The target is an addiction module toxin of the RelE/StbE family, from Pseudomonadota.

Target sequence: MAYSIQIKPSAQKDLLKLPPQNQTRLLDAIQTLSVNPRPSGIKKLQEHELYRLRVGDYRIIYAIQDQELLILVATIGHRKDVYRR

Starting antibody Fv, numbered sequentially along each chain: VH: EVQLQESGPSLVKPSQTLSLTCSVTGDSLTSDPWSWIRKFPGNKLEYMGYIDYEGAAYYHPSLKSRISITRDTSKNQYYLQLNSVTTEDTATYYCASFYRGVWGAGTTVTVSS VL: DIVLTQSPATLSVTPGDSVSLSCRASQSIQFLLHWYQQKSHESPRLLIKYMPYRASGIPSRFSGSGSGTDFTLSINSVETEDFGMYFCQQRGKHPYTFGGGTKLEIK

Here is the predicted structure of the unmutated complex.
Amino acid sequence: MAYSIQIKPSAQKDLLKLPPQNQTRLLDAIQTLSVNPRPSGIKKLQEHELYRLRVGDYRIIYAIQDQELLILVATIGHRKDVYRR
Amino acid sequence: EVQLQESGPSLVKPSQTLSLTCSVTGDSLTSDPWSWIRKFPGNKLEYMGYIDYEGAAYYHPSLKSRISITRDTSKNQYYLQLNSVTTEDTATYYCASFYRGVWGAGTTVTVSS
Amino acid sequence: DIVLTQSPATLSVTPGDSVSLSCRASQSIQFLLHWYQQKSHESPRLLIKYMPYRASGIPSRFSGSGSGTDFTLSINSVETEDFGMYFCQQRGKHPYTFGGGTKLEIK
Repeated sequence: MAYSIQIKPSAQKDLLKLPPQNQTRLLDAIQTLSVNPRPSGIKKLQEHELYRLRVGDYRIIYAIQDQELLILVATIGHRKDVYRR
Repeated sequence: EVQLQESGPSLVKPSQTLSLTCSVTGDSLTSDPWSWIRKFPGNKLEYMGYIDYEGAAYYHPSLKSRISITRDTSKNQYYLQLNSVTTEDTATYYCASFYRGVWGAGTTVTVSS
Repeated sequence: DIVLTQSPATLSVTPGDSVSLSCRASQSIQFLLHWYQQKSHESPRLLIKYMPYRASGIPSRFSGSGSGTDFTLSINSVETEDFGMYFCQQRGKHPYTFGGGTKLEIK
């Protein structure tokens, strides 16, 4: 069952600030979550039912809503910045 | 560079099973998901489904009861089966990479008695 | 299913003209839209991936704009090799769907 992708507006703004090649790389990784919402190498964060996917120096923080078949991308950013929110 | 090529019969009788093969070169089947897409007369495109990294298949809901997508990683091929075809299944069938937007040349299949 | 409506159905232009092709989605897909070109007897060619990013090797005269529901493919100074069919595809919600296409033809 394939999942739909929704990217939170603040995450969209942060993504668009990055260099173009990183934007495409991150969008490919996000699209991969629609195929497999729990790929190897993700980490479940202790609170809020969130997951973290690594893409080089960047992190994608997202939620999985299995009943709605929805991936909600909450935060995208550099590893040193993403956890301050 | 990734290349895809479809093969199979060009004519299938109604009620029979349409079987197509996609041969992939330039990358492994386990590196990407792989899609089947068809174009009907009149240029309407329909995304039929895909097979993922682990061999699980996902189908368009309207086709779910009669479609099967499988693979053989040792041959680097993946397959489409469409059961119980009708003349409405006459189309050009494409295999394609899920992310890279690389398509095969397409194979035209006519369903006719 | 998300319906993608492409307009116009046909665009007749002279080489050197600049044109815009429209793709409108029935509900928001953010910027998860691809643009394809298909010439006669050829496989589709990816032009724009995840609006607005040009795919590798695509000339700079092609550009994409828009987000949400309203998307445009622009071709600045059409060349003779550009004539053919153009399709949009949404990648935001299953099942993935295509627009009906725009034919770009020589005037």

All structures and binding outcomes here are computed predictions, not measurements.

The first trial is VH Tyr50→Gly + VH Phe98→Ile + VL Tyr50→Asp, and with these in place the binder's predicted hold loosens sharply. The two VH rings originally rest against target Val35, while VL Tyr50, in CDR-L2, lies against target Leu27 and Asp28 and hydrogen-bonds to the latter. The variant has no reliable pose. Lost aromatic surface and an acid facing an acid are both plausible causes, but their effects can't be separated.

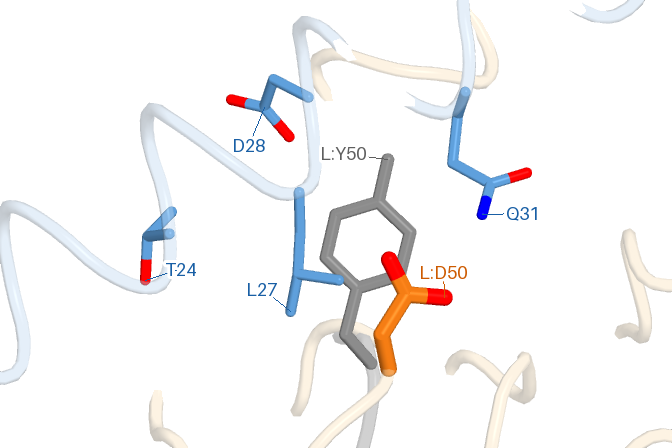
VL Tyr50→Asp beside target Thr24, Leu27, Asp28 and Gln31, with the old side chain gray, the new one orange and the target's residues blue. These views use one predicted model apiece and draw its polar contacts as dashes; the description keeps to bonds found in a majority of the models.

Predicted binding with VL Tyr50→Asn alone worsens greatly, and the model cannot settle on a complex. Asparagine can donate a hydrogen bond, but is probably too short to both reach target Asp28 and cover Leu27.

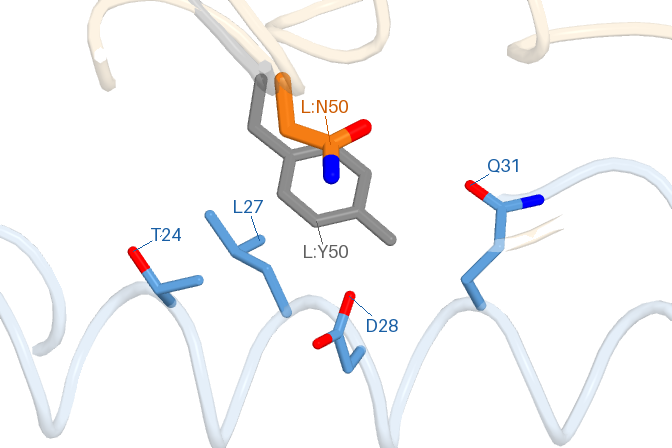
VL Tyr50→Asn, laid onto the earlier design's pose, near target Leu27 and Asp28.

With VL Leu32→Gln + VL Tyr50→Trp + VL Gly92→Arg, the modelled interaction suffers, and the pose is uncertain. Before these replacements, VL Leu32 in CDR-L1 touches target Ile5, and VL Gly92 in CDR-L3 makes a backbone-to-backbone hydrogen bond with that same strand residue. A polar group against isoleucine, a bulkier ring by target Asp28, or crowding at the backbone pairing could each contribute.

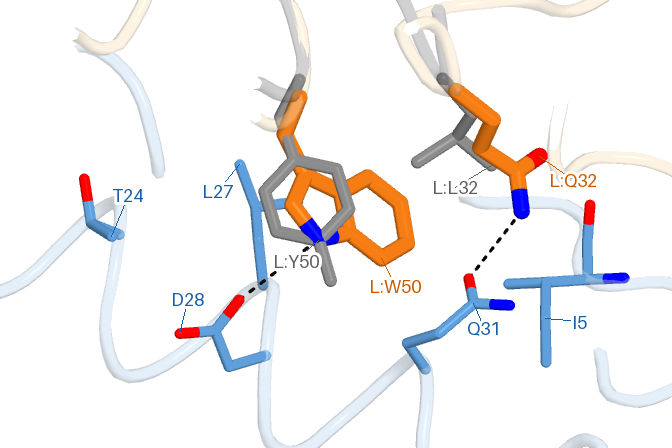
VL Tyr50→Trp and VL Leu32→Gln among target Ile5, Leu27, Asp28 and Gln31.

The VL Tyr53→Leu variant is one to drop: it is predicted to bind worse, with no dependable placement. This CDR-L2 tyrosine contacts target Gln23 and Leu27 and hydrogen-bonds to Gln23. Leucine keeps hydrophobic bulk but cannot make that bond, which may matter.

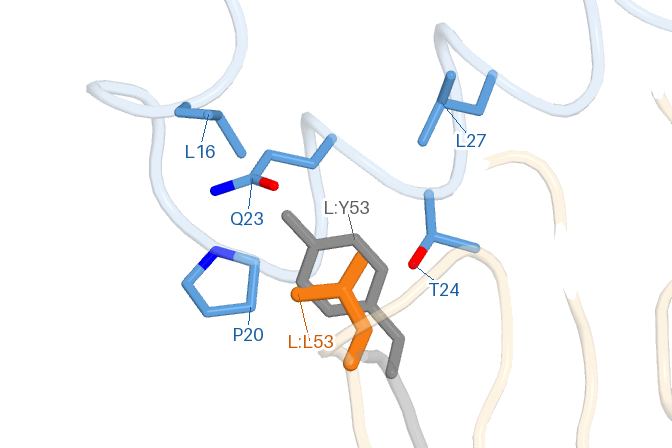
VL Tyr53→Leu near target Pro20, Gln23 and Leu27.

Bottom line on VL Tyr50→Val: much poorer predicted binding. There is no trustworthy pose to inspect, but a short, nonpolar side chain offers target Asp28 no partner and presumably covers less of Leu27.

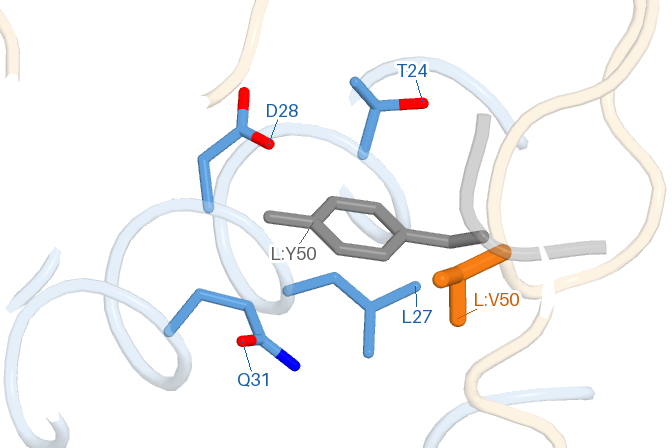
VL Tyr50→Val beside target Thr24, Leu27 and Asp28.

When you put VH Glu54→Ile into the binder, predicted affinity holds about level. Neither side chain at this CDR-H2 position makes lasting contact with the target, which likely explains the tolerance. Elsewhere, VL Tyr53 picks up target Pro20 and VH Tyr99 stops leaning on Thr32. The starting sequence remains the best design so far.

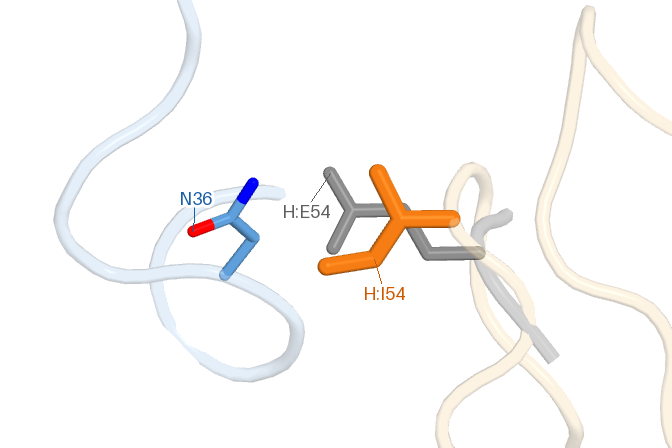
VH Glu54→Ile with target Asn36.

Once VH Tyr58→Ser + VL Lys49→Leu + VL Tyr53→Trp are present, the computed grip weakens drastically and no clear pose emerges. Together they remove a CDR-H2 ring touching target Met1, a salt bridge from framework VL Lys49 to target Asp28, and the hydroxyl that bonds to target Gln23. No single replacement can be blamed.

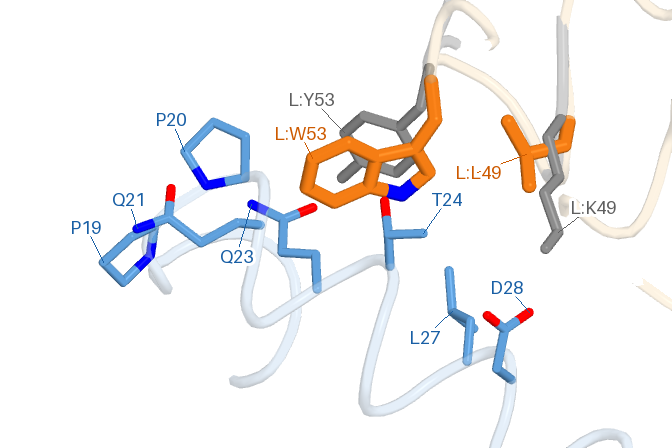
VL Tyr53→Trp and VL Lys49→Leu, laid onto the earlier design's pose, near target Pro20, Gln23, Thr24 and Asp28.

Predicted binding with VL Tyr53→His improves. Histidine keeps the hydrogen bond to target Gln23 and trades contact with Leu27 for Pro20, while VL Arg91 gains a hydrogen bond to target Gln31. A compact polar ring seems to suit this end of the helix. The variant becomes the best design so far.

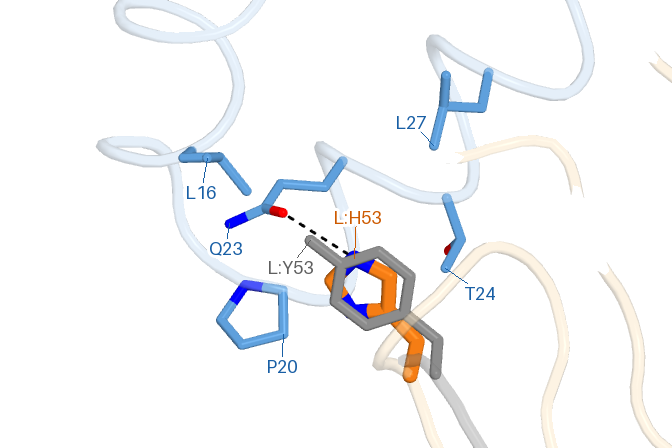
VL Tyr53→His beside target Pro20, Gln23 and Leu27.

The modelled interaction between the target and the VL Lys49→Asn variant suffers badly, leaving the pose unresolved. Short, neutral asparagine cannot reproduce the salt bridge to target Asp28, suggesting that this framework residue is a working part of the binding site.

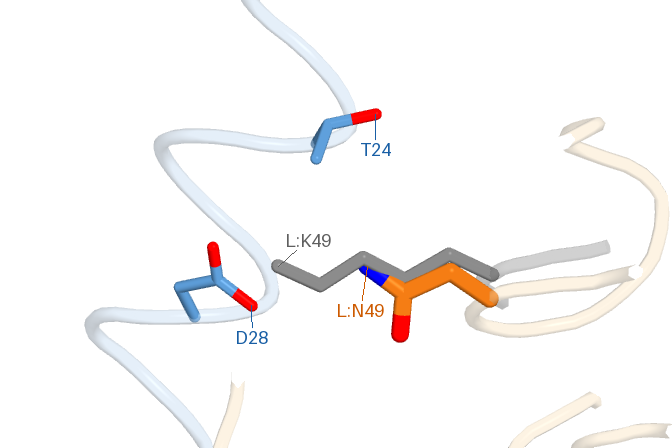
VL Lys49→Asn near target Thr24 and Asp28.

VL Tyr50→Arg is a variant to drop, with weaker predicted binding. Arginine still touches target Leu27 and Asp28 and turns the hydrogen bond to Asp28 into a salt bridge, although VL Arg91 loses a bond to target Gln31. Complementary charge is apparently not enough. Tyrosine's rigid, flat ring may simply fit this helix face better.

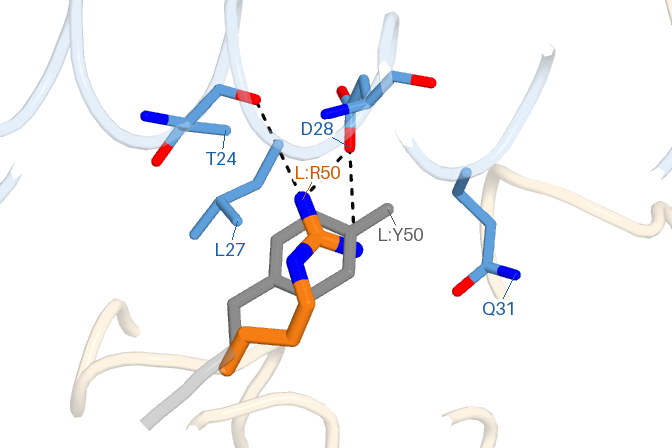
VL Tyr50→Arg beside target Leu27, Asp28 and Gln31.

The verdict on VL Lys49→His is poorer predicted binding. Histidine touches target Thr24 and gives up the salt bridge to Asp28. VL Gln30 also shifts, bonding to the backbone of target Ile5 and leaving Gln12, and VL Arg91 loses a bond to Gln31. As with asparagine, the likely shortfall is lysine's reach and dependable charge.

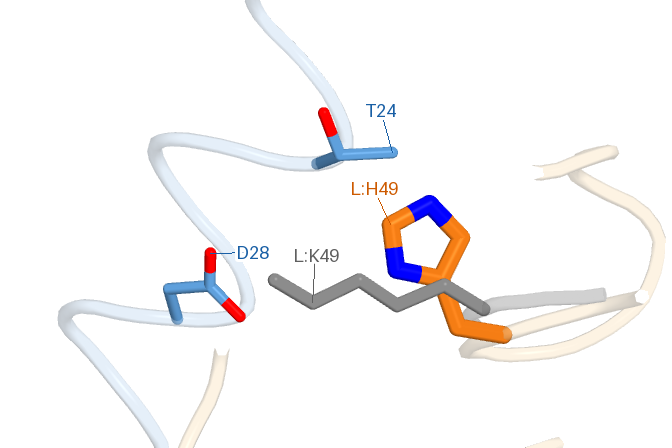
VL Lys49→His with target Thr24 and Asp28.

Put VL Arg91→Phe into the binder and expected affinity falls. This CDR-L3 arginine hydrogen-bonds to target Gln31, whereas phenylalanine only rests against it. A new bond from VH Tyr53 to target Asn36 does not make up the difference, and the glutamine's amide probably prefers a polar neighbor here.

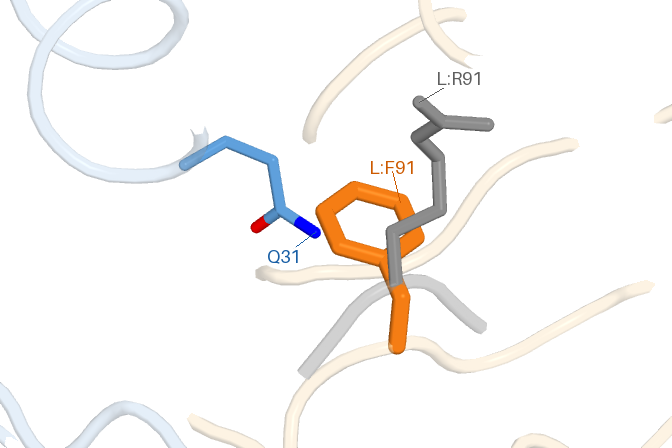
VL Arg91→Phe beside target Gln31.

Provided VL Leu32→Phe is present, the binder's predicted hold tightens. Leucine touches only target Ile5, but phenylalanine also reaches Ile7, Leu27 and Gln31, apparently filling a largely hydrophobic space between strand and helix. VL Gln30 gains a bond to the backbone of target Ile5. VL Arg91 loses one to Gln31, so that bond is not a requirement for improvement. This is now the best design so far, carrying VL His53 and VL Phe32.

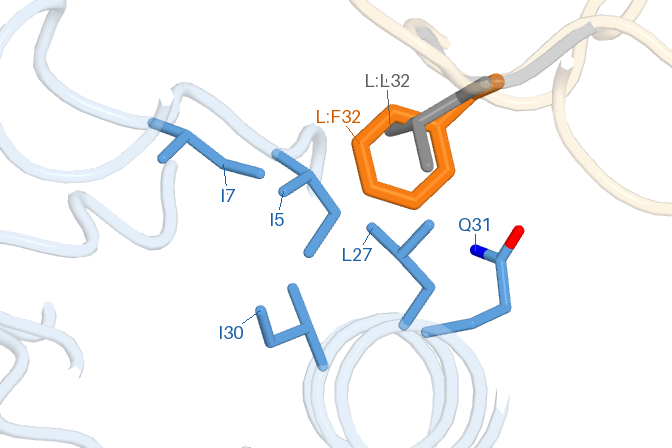
VL Leu32→Phe among target Ile5, Ile7, Leu27 and Gln31.

Computed binding with VH Tyr58→Asp stays about the same. In the current model the tyrosine touches target Ala2; aspartate touches both Met1 and Ala2 and hydrogen-bonds to the Ala2 backbone. The target's N-terminal tip seems to accept either chemistry, and the tyrosine stays.

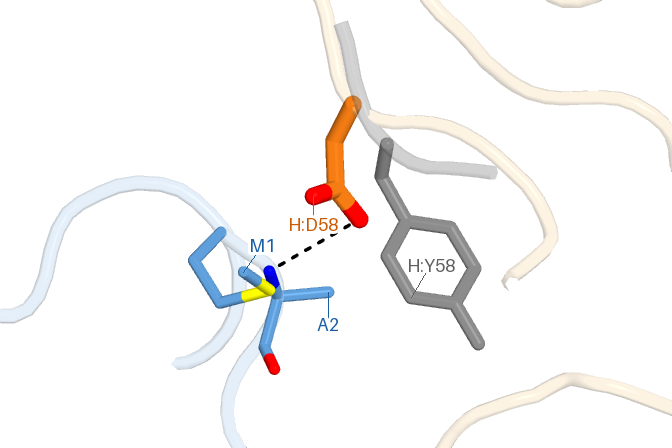
VH Tyr58→Asp beside target Met1 and Ala2.

The predicted interaction takes a heavy hit with VL Phe32→Ile. Contact shrinks back to target Ile5 alone, and neighboring VL Phe31 loses touch with target Leu16. Both leucine and isoleucine fall short here, so the ring's reach seems to matter beyond plain hydrophobicity.

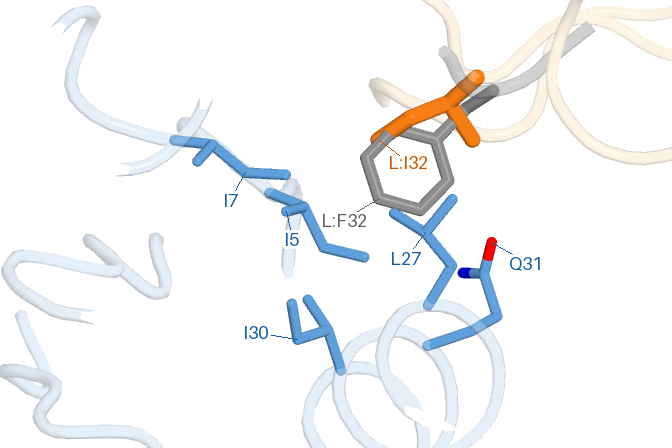
VL Phe32→Ile among target Ile5, Ile7, Leu27 and Gln31.

The VL Phe31→Gly variant is a drop, predicted to bind far worse and lacking a well-defined pose. This CDR-L1 ring sits against target Gln12, Leu15, Leu16 and Leu27. Glycine would leave that leucine-rich patch uncovered and may also loosen the loop.

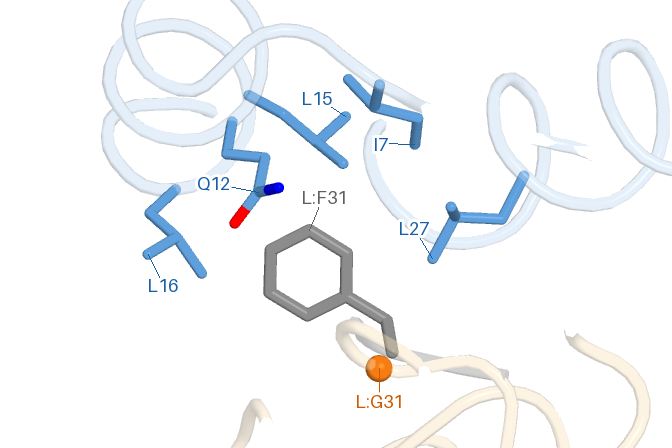
VL Phe31→Gly, laid onto the earlier design's pose, near target Gln12, Leu15, Leu16 and Leu27.

Bottom line on VH Gly55→Arg + VH Ala56→Asn + VH Tyr99→Leu: greatly improved predicted binding. The two CDR-H2 positions have no persistent target contact before or after. In CDR-H3, VH Tyr99 lies against target Gln31 and Thr32 and hydrogen-bonds to the Thr32 side chain and backbone; leucine gives up those bonds and settles against Asp28 and Gln31. Meanwhile VL Arg91 and VL Tyr96 both gain hydrogen bonds to target Gln31. The smaller side chain may let the loops close more snugly around that glutamine, but indirect effects from CDR-H2 can't be excluded, so the credit belongs to the set. All three are carried forward.

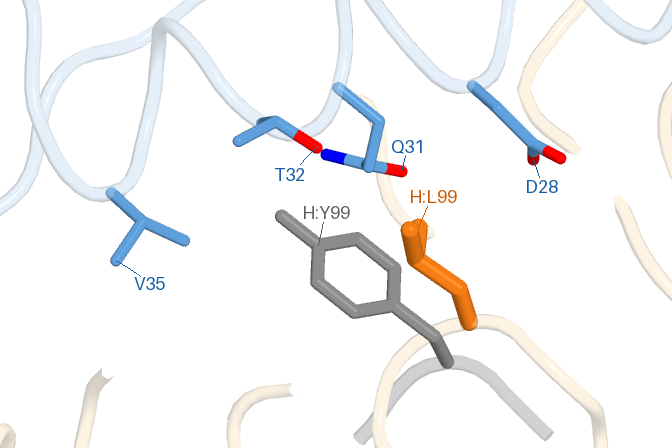
VH Tyr99→Leu beside target Asp28, Gln31, Thr32 and Val35.

That variant is the best design overall, with a confidently modelled interface and far better predicted binding than the start. It carries VH Gly55→Arg + VH Ala56→Asn + VH Tyr99→Leu + VL Leu32→Phe + VL Tyr53→His.

Final sequence: VH: EVQLQESGPSLVKPSQTLSLTCSVTGDSLTSDPWSWIRKFPGNKLEYMGYIDYERNAYYHPSLKSRISITRDTSKNQYYLQLNSVTTEDTATYYCASFLRGVWGAGTTVTVSS VL: DIVLTQSPATLSVTPGDSVSLSCRASQSIQFFLHWYQQKSHESPRLLIKYMPHRASGIPSRFSGSGSGTDFTLSINSVETEDFGMYFCQQRGKHPYTFGGGTKLEIK

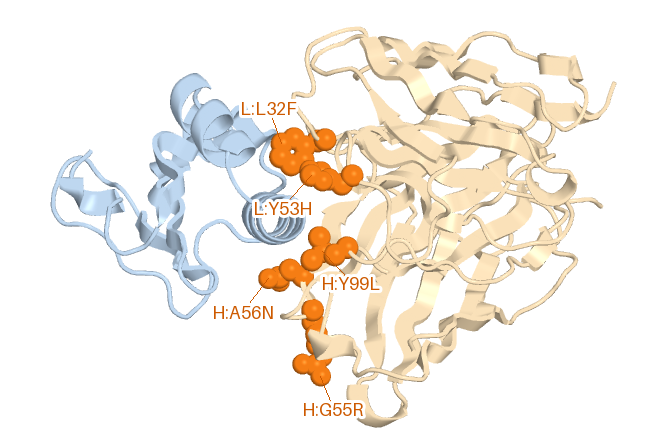
The whole final complex, with the target pale blue, the binder pale orange and the side chains that differ from the start as orange spheres.

For this target, the predictions favor aromatic cover over the hydrophobic patch between its strand and helices: VL Phe31 against Leu15, Leu16 and Leu27, and VL Phe32 against Ile5, Ile7 and Leu27. Around that patch they favor well-fitted polar partners: VL Lys49 and VL Tyr50 for target Asp28, a small hydrogen-bonding ring such as VL His53 for Gln23, and VL Arg91 and VL Tyr96 for Gln31.

The best model also keeps VL Gln30 and VL Gly92 bonded to the target strand's backbone and VH Tyr50 and VH Phe98 against target Val35, though none of these was tested alone. VH Leu99 is favored in the company of VH Arg55 and VH Asn56, while VH positions 54 and 58 look more forgiving.

The predictions argue against shrinking either CDR-L1 ring, removing the charge at VL 49, or putting nonpolar side chains at VL 53 or VL 91. They also argue against replacing VL Tyr50, even with a residue that adds a salt bridge.